The target was a DUF2573 family protein from Bacillaceae.

Target sequence: MKEFPEQFDALLEKYTELLVGESDAGKKEMVTQYALYSFIAKNMPSLVKHWNSLYPEGKDEMKRIVGEIKKMNEAHRAEMNGKNNGE

Starting nanobody (VHH), numbered sequentially along the chain: EVQLLESGGGLVQAGDSLRLSCAASGRTLGIIVMGWFRQAPGKEREFVAAIGWITGTPYYADSVKGRFTISRDNAKNTVYLQMNSLKPEDTAIYYCAALTTSGRGTHVTVRGYNYWGQGTQVTVSS

Computed backbone of the complex, before any changes:
């Protein structure tokens, strides 16, 4: 029987695969940070605004990570659409 | 620029334990994975273990699973490799490596890592 940390890691692994097409340690780290930051930004935008003002270098890094994940997600979706259309 | 400094290597007997440390300094913003690789004489550098910097998720080569444990201390920008039940085939120079968000490749490949330490020798006698 898998322990809870392994079970939760399986969720992150699959989410990363579904979002960007494959999973490795780097992609999983970026997706996790992306998901947490985006969730907090949506639900507590004042907290993120304050954090961004305190840590402008951290803000810039999060912007880059969000951009990378969006690019990977778009490429993955295009690949999936091409498979569906290439009957 | 990131500097990585390994320590804790040495000469031990088979069955012994050893703990390696790797301290990261400089511009550590953007590090997302820290890893350990090793290189035995006449062999290519091979993956040993890695840890996700924020999640703490560990990854291991099959040859070391159950014997080695990777951990991190984010306050000290340091990763550790606890090596138990050491075997002569574990003899190698152990390198610490850092993977950043601009890295290419995966956590198991040398090409995936942007920064490397100088290495520390581990020798396991029978």
């Amino acid at each position: 029987m898998k322990e809870f940390p392994e079970q939760f890691d399986a969720l992150l692994e699959k989410y990363t695969e579904l979002l960007v097409g494959e999973s490795d340690a780097g992609k999983k780290e970026m997706v996790t940070q992306y998901a947490l930051y985006s969730f907090i930004a949506k639900n507590m935008p004042s907290l993120v605004k304050h954090w961004n003002s305190l840590y402008p270098e951290g803000k810039d890094e999060m912007k880059r990570i969000v951009g990378e994940i969006k690019k990977m997600n778009e490429a993955h979706r295009a690949e999936m659409n091409g498979k569906n259309n290439g009957e | 620029e990131v500097q990585l400094l390994e320590s804790g290597g040495g000469l031990v007997q088979a069955g012994d334990s050893l703990r390696l440390s790797c301290a990261a300094s400089g511009r550590t913003l953007g590090i997302i994975v820290m890893g350990w690789f090793r290189q035995a004489p006449g062999k290519e550098r091979e993956f040993v273990a890695a840890i996700g910097w924020i999640t703490g998720t560990p990854y291991y080569a099959d040859s070391v699973k159950g014997r080695f444990t990777i951990s991190r201390d984010n306050a000290k920008n340091t990763v550790y490799l606890q090596m138990n039940s050491l075997k002569p085939e574990d003899t190698a120079i152990y390198y610490c490596a850092a993977l950043t968000t601009s890295g290419r490749g995966t956590h198991v490949t040398v090409r995936g890592y942007n920064y490397w330490g100088q290495g520390t020798q581990v020798t396991v006698s029978s």

All structures and binding effects described here were computed, and none was measured in an experiment.

Round 1 introduced I54F in the binder's CDR2 and H107Q in CDR3. Ile54 had rested against target Gln33 and made a backbone hydrogen bond to Glu29, while His107 had touched target Asp24 and Ala25 and bonded to the Ala25 backbone. Predicted binding improved, and the variant became the template for further mutations. Phe54 kept the same partners, and Gln107 held on to Ala25 but left Asp24. These contacts did not explain the gain, and neither mutation could be credited alone.

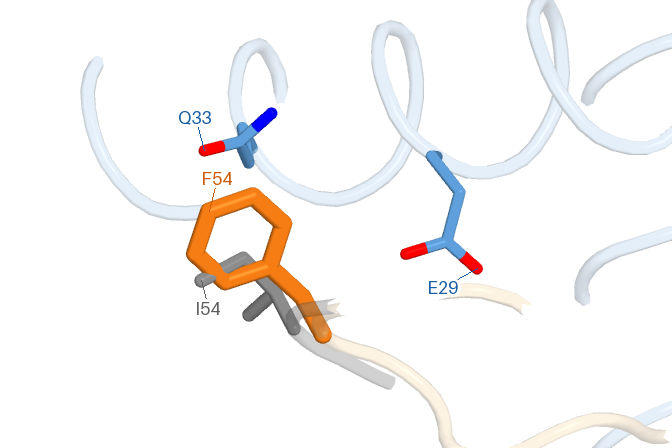
I54F beside target Glu29 and Gln33, with the old side chain gray, the new one orange and target residues blue. Each close-up shows one of several predicted models, with close polar atoms joined by dashes; the description keeps to bonds found in a majority of the models.

Round 2 tested W53M in CDR2, where Trp53 had made a backbone hydrogen bond to target Glu29. Predicted affinity increased, so Met53 joined the template. The backbone bond persisted and no new contact appeared. A slimmer, flexible side chain may have fitted the loop more easily.

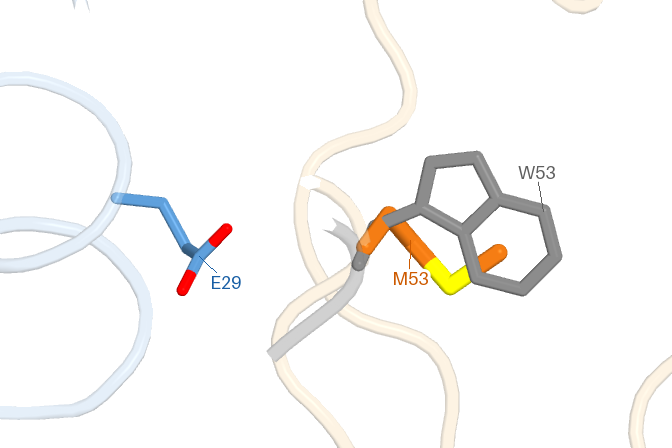
W53M with target Glu29.

In round 3, M53Y replaced that methionine, which also met target Glu29 through its backbone. Predicted binding was reduced, and Met53 stayed. Tyr53 made the same bond, so the contacts offered no explanation, although methionine had now outperformed both aromatic residues, suggesting that a bulky ring suited this position less well.

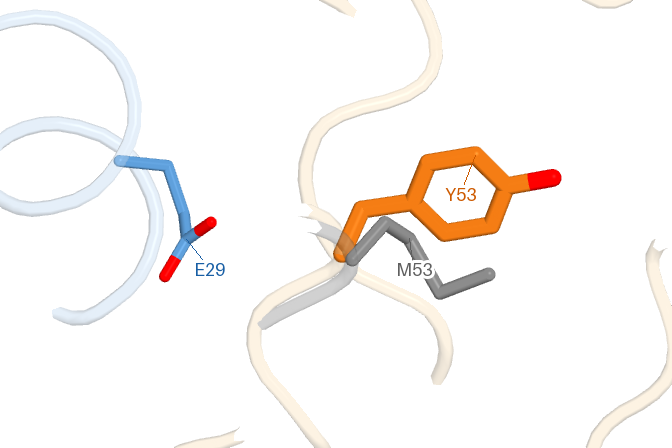
M53Y with target Glu29.

The mutation in round 4 was Q107V. Gln107 had lain against target Ala25 and hydrogen-bonded to its backbone. Predicted affinity decreased sharply, and the template was retained. Val107 still touched Ala25 but made no hydrogen bond, and neighbouring binder Thr106 lost its packing against target Asp24. Valine's short, nonpolar side chain cannot bond to a backbone, and that link had probably steadied this stretch of CDR3.

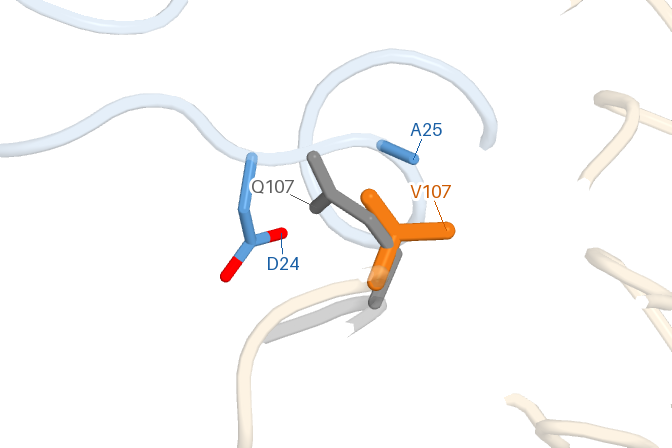
Q107V near target Asp24 and Ala25.

Round 5 paired Y59K in CDR2 with G105Y in CDR3. Tyr59 had leaned on target Ala25, and Gly105 had only grazed Asp24. Predicted binding was greatly reduced, and the pair was dropped. The variant could not be placed reliably on the target, leaving its contacts unknown. Loss of the ring at position 59 or crowding where the glycine had been could have been responsible.

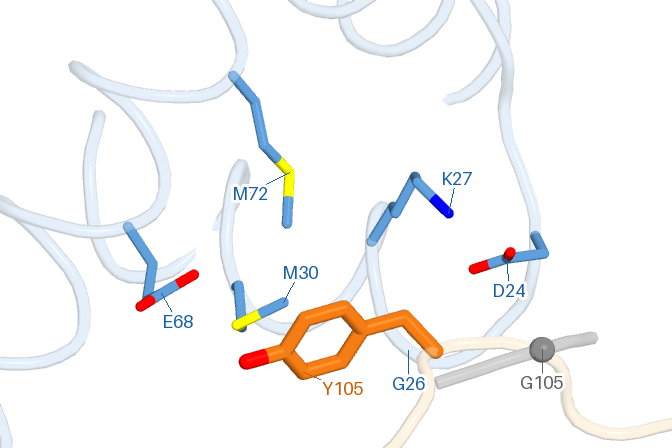
G105Y laid onto the template's pose, among target Asp24, Gly26, Lys27, Met30, Glu68 and Met72.

Round 6 combined Y59R with the CDR3 mutation L99I. In the template, Tyr59 contacted target Ala25 and Leu99 lightly brushed Gly26. A large decrease in predicted affinity followed, and neither was kept. Arg59 and Ile99 had no stable target contact, and a salt bridge from binder Arg104 to target Glu68 disappeared. Together with round 5, this hinted that a long, charged chain was a poor substitute for a ring against alanine's methyl group, though a second mutation confounded each test.

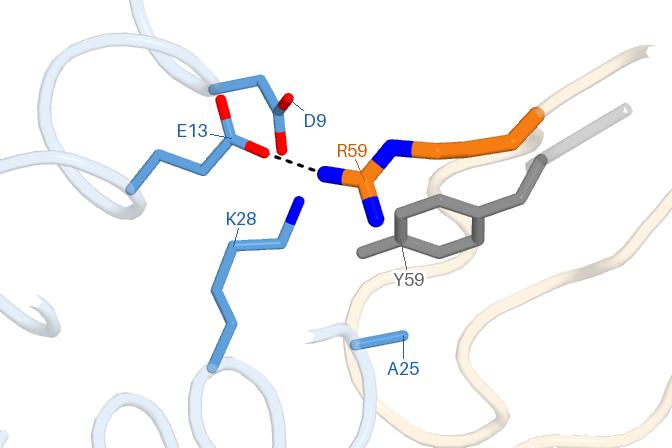
Y59R with target Asp9, Glu13, Ala25 and Lys28.

Round 7 made G30N in CDR1, at a glycine that only just reached target Glu61. Predicted binding was essentially unchanged, and Gly30 remained. Asn30 was equally marginal, as might be expected at the rim of an interface.

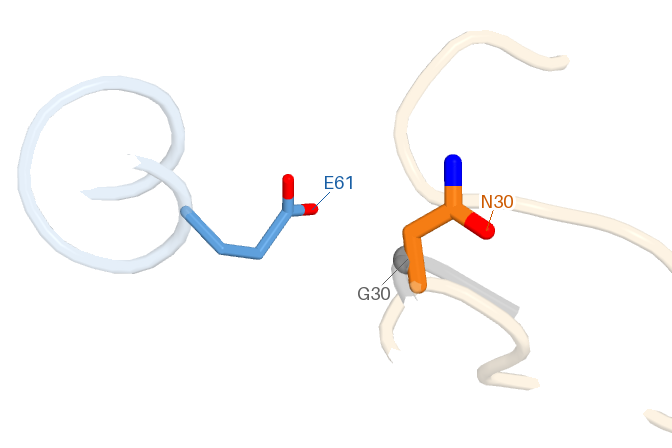
G30N beside target Glu61.

G52R in CDR2 and T101G in CDR3 came together in round 8. Gly52 had skimmed target Glu29, whereas Thr101 had nestled against Met30 and Ile65 and hydrogen-bonded to Glu61. Predicted affinity decreased steeply, leaving the template as it was. No dependable pose emerged. Glycine removed the side chain that had served both packing and bonding at position 101, and arginine may have been too large for position 52, but the effects could not be separated.

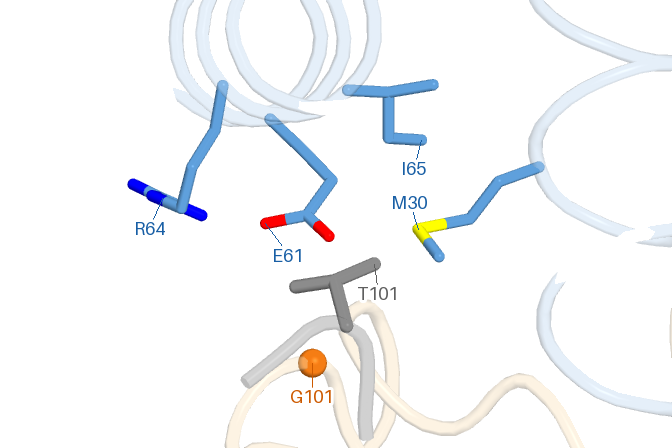
T101G superimposed on the template's pose, with target Met30, Glu61, Arg64 and Ile65.

Round 9 tried F54W with Q107L. Phe54 had lain across target Thr32 and Gln33 with its backbone bonded to Glu29, and Gln107 had supplied the bond to the Ala25 backbone. The pair strongly reduced predicted binding and was discarded. Trp54 retained Glu29 and Gln33 but not Thr32, Leu107 made no lasting contact, and binder Thr106 again lost its packing on Asp24. The resemblance to round 4 pointed to position 107, although the larger ring may have contributed.

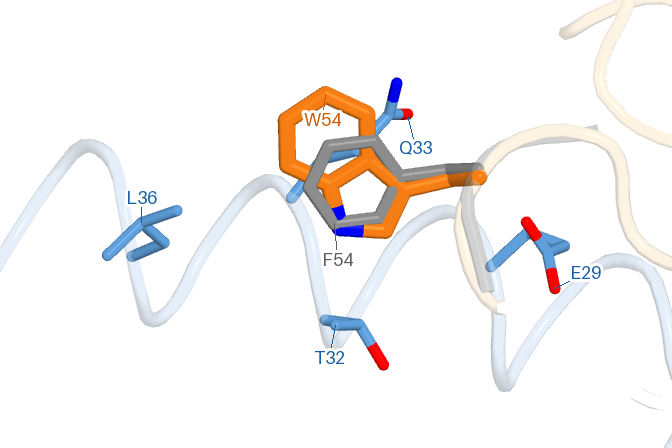
F54W with target Glu29, Thr32, Gln33 and Leu36.

Round 10 changed adjacent CDR2 residues through F54Y and T55H. Both originals had made backbone bonds to target Glu29 and touched Thr32. Phe54 also reached Gln33, while Thr55 packed against Glu29 and gave it a side-chain hydrogen bond. Predicted affinity decreased markedly, and the template stood. Tyr54 preserved its predecessor's contacts. His55 reached target Leu12 but otherwise kept only the backbone bond, and the salt bridge between binder Arg104 and target Glu68 was lost. Removing threonine's hydroxyl from the Glu29 carboxylate seemed the likelier cause, though it was not tested alone.

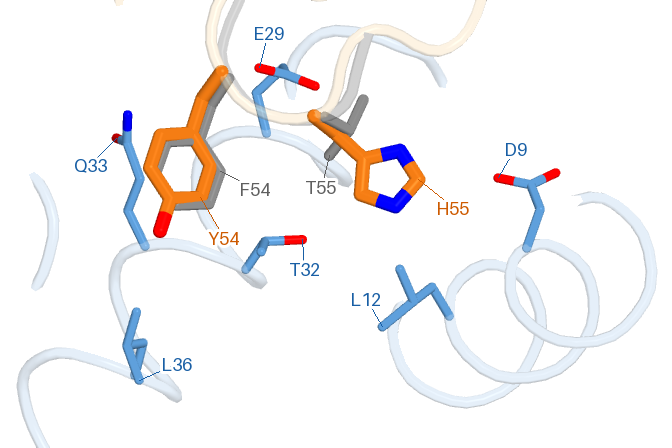
T55H and F54Y among target Asp9, Leu12, Glu29, Thr32, Gln33 and Leu36.

In round 11, T57N altered a CDR2 threonine that had hydrogen-bonded to target Asp9 and packed against Asp9 and Lys28. There was no appreciable change in predicted binding, so Thr57 was retained. Asn57 kept the hydrogen bond without the packing, which suggested that the packing added little.

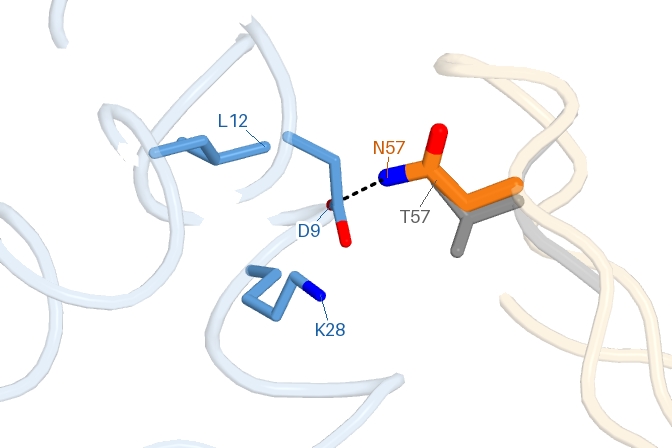
T57N near target Asp9, Leu12 and Lys28.

Round 12 brought L29I in CDR1 together with T101S. Leu29 had contacted target Glu57 and Glu61, and Thr101 had sat against Met30 and Ile65 while bonding to Glu61. Predicted binding improved, and both mutations entered the template. Ile29 touched only Glu57. Ser101 kept the threonine's contacts and added side-chain and backbone hydrogen bonds to target Arg64, a residue Thr101 had also bonded to in the starting design. Shedding a methyl group may have let it settle closer to the arginine, but a contribution from Ile29 could not be excluded.

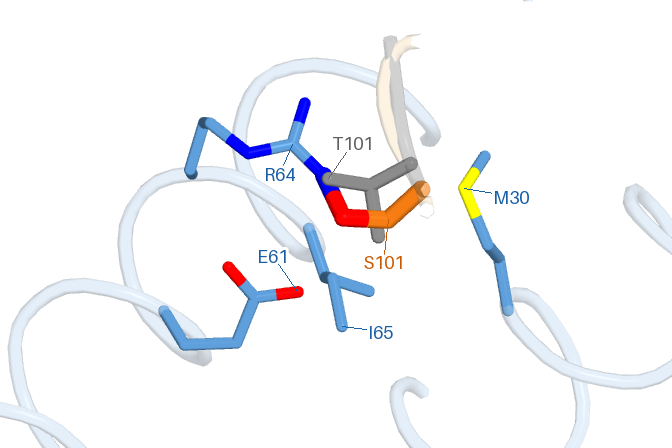
T101S with target Met30, Glu61, Arg64 and Ile65.

Round 13 examined T106S and V108T in CDR3. Thr106 had rested on target Asp24, and Val108 had no consistent partner. Predicted affinity stayed about level, and the template was not updated. Ser106 only grazed Asp24, and Thr108 remained unengaged. This suggested that the Thr106 packing lost in rounds 4 and 9 had been a minor part of those decreases.

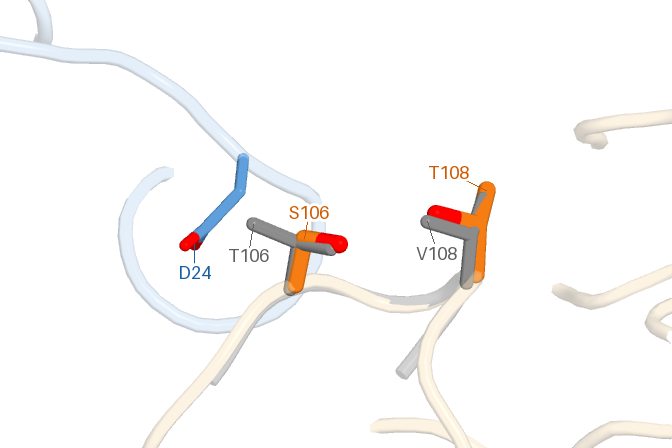
T106S and V108T with target Asp24.

Round 14 applied F54L and Q107S to the phenylalanine contacting target Glu29, Thr32 and Gln33 and the glutamine bonded to Ala25. Predicted binding was much reduced, and neither was carried forward. Leu54 kept the same partners. Ser107 touched Ala25 without the hydrogen bond and binder Thr106 lost its Asp24 packing, while a regained bond from binder Tyr59 to target Lys28 did not compensate. Serine, though polar, was probably too short to reach the backbone, but losing the ring at position 54 may also have mattered.

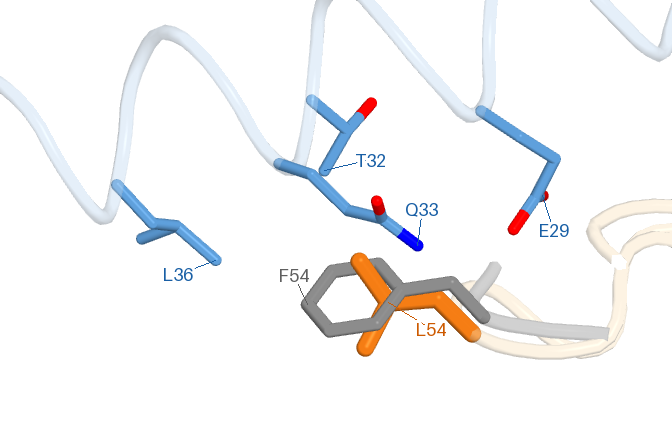
F54L with target Glu29, Thr32, Gln33 and Leu36.

In round 15, G30S accompanied the CDR3 mutation V110P. Gly30 had been in faint contact with target Glu61, and Val110 had no regular contact. The pair left predicted binding effectively unchanged and was not adopted. Ser30 and Pro110 were just as peripheral, which probably explained the tolerance.

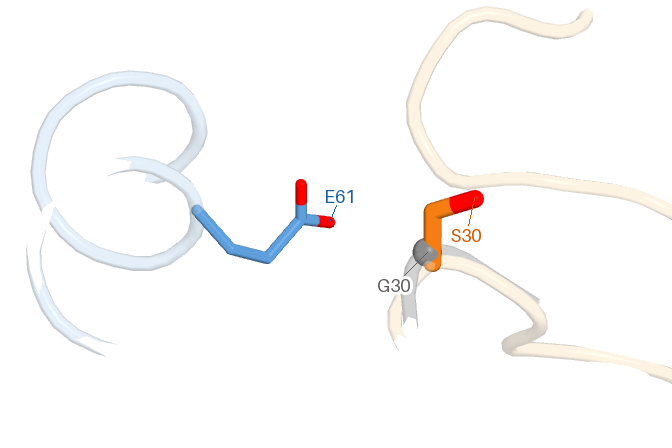
G30S beside target Glu61.

Round 16 coupled G30S with G112A in CDR3, replacing the glycine near target Glu61 and another with no persistent target partner. Predicted affinity was again about the same, and the template kept both glycines. Ser30 scarcely met Glu61 and Ala112 found no partner, so these small additions apparently neither helped nor obstructed.

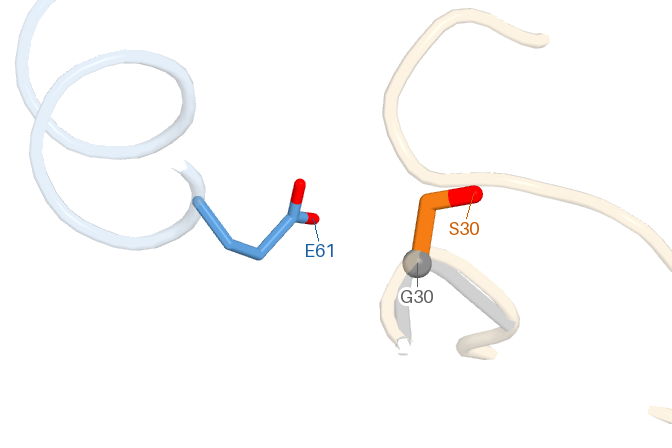
G30S, from the variant also carrying G112A, with target Glu61.

The best design overall was the template from round 12, carrying L29I, W53M, I54F, T101S and H107Q. Its predicted binding was greatly improved over the start, and its interface was modelled with confidence.

Final sequence: EVQLLESGGGLVQAGDSLRLSCAASGRTIGIIVMGWFRQAPGKEREFVAAIGMFTGTPYYADSVKGRFTISRDNAKNTVYLQMNSLKPEDTAIYYCAALTSSGRGTQVTVRGYNYWGQGTQVTVSS

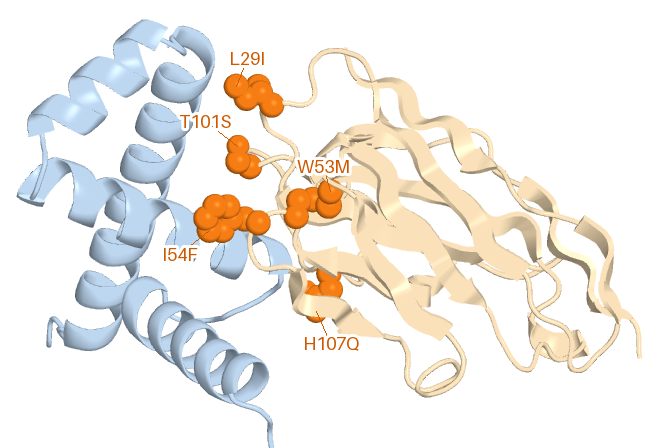
The final complex, with the target pale blue, the binder pale orange and side chains that differ from the start as orange spheres.

The predictions favored a binder that gripped the target helix from Ala25 to Gln33 and also reached Glu57, Glu61, Arg64 and Ile65. The clearest preference was at binder position 107, for a polar side chain long enough to hydrogen-bond to the Ala25 backbone, as glutamine and histidine did. The backbone of binder residues 53 to 55 held target Glu29, and the favored side chains there were flexible Met53, Phe54 against Thr32 and Gln33, and small, hydroxyl-bearing Thr55. Position 101 likewise suited a small hydroxyl residue, with serine packing on target Met30 and Ile65 while bonding to Glu61 and Arg64. Binder Ile29, Ile32, Val33 and Tyr59 provided further packing, although Ile32 and Val33 were never varied, and either threonine or asparagine at 57 could bond to target Asp9.

Single mutations argued against valine at 107 and aromatic rings at 53. Less certainly, because they came in pairs, the predictions disfavored leucine or serine at 107, positive charge at 59, histidine at 55, glycine at 101, replacements for Phe54, and bulky residues in place of Gly52 or Gly105. The substitutions tried at binder positions 30, 106, 108, 110 and 112 were tolerated but brought no predicted gain.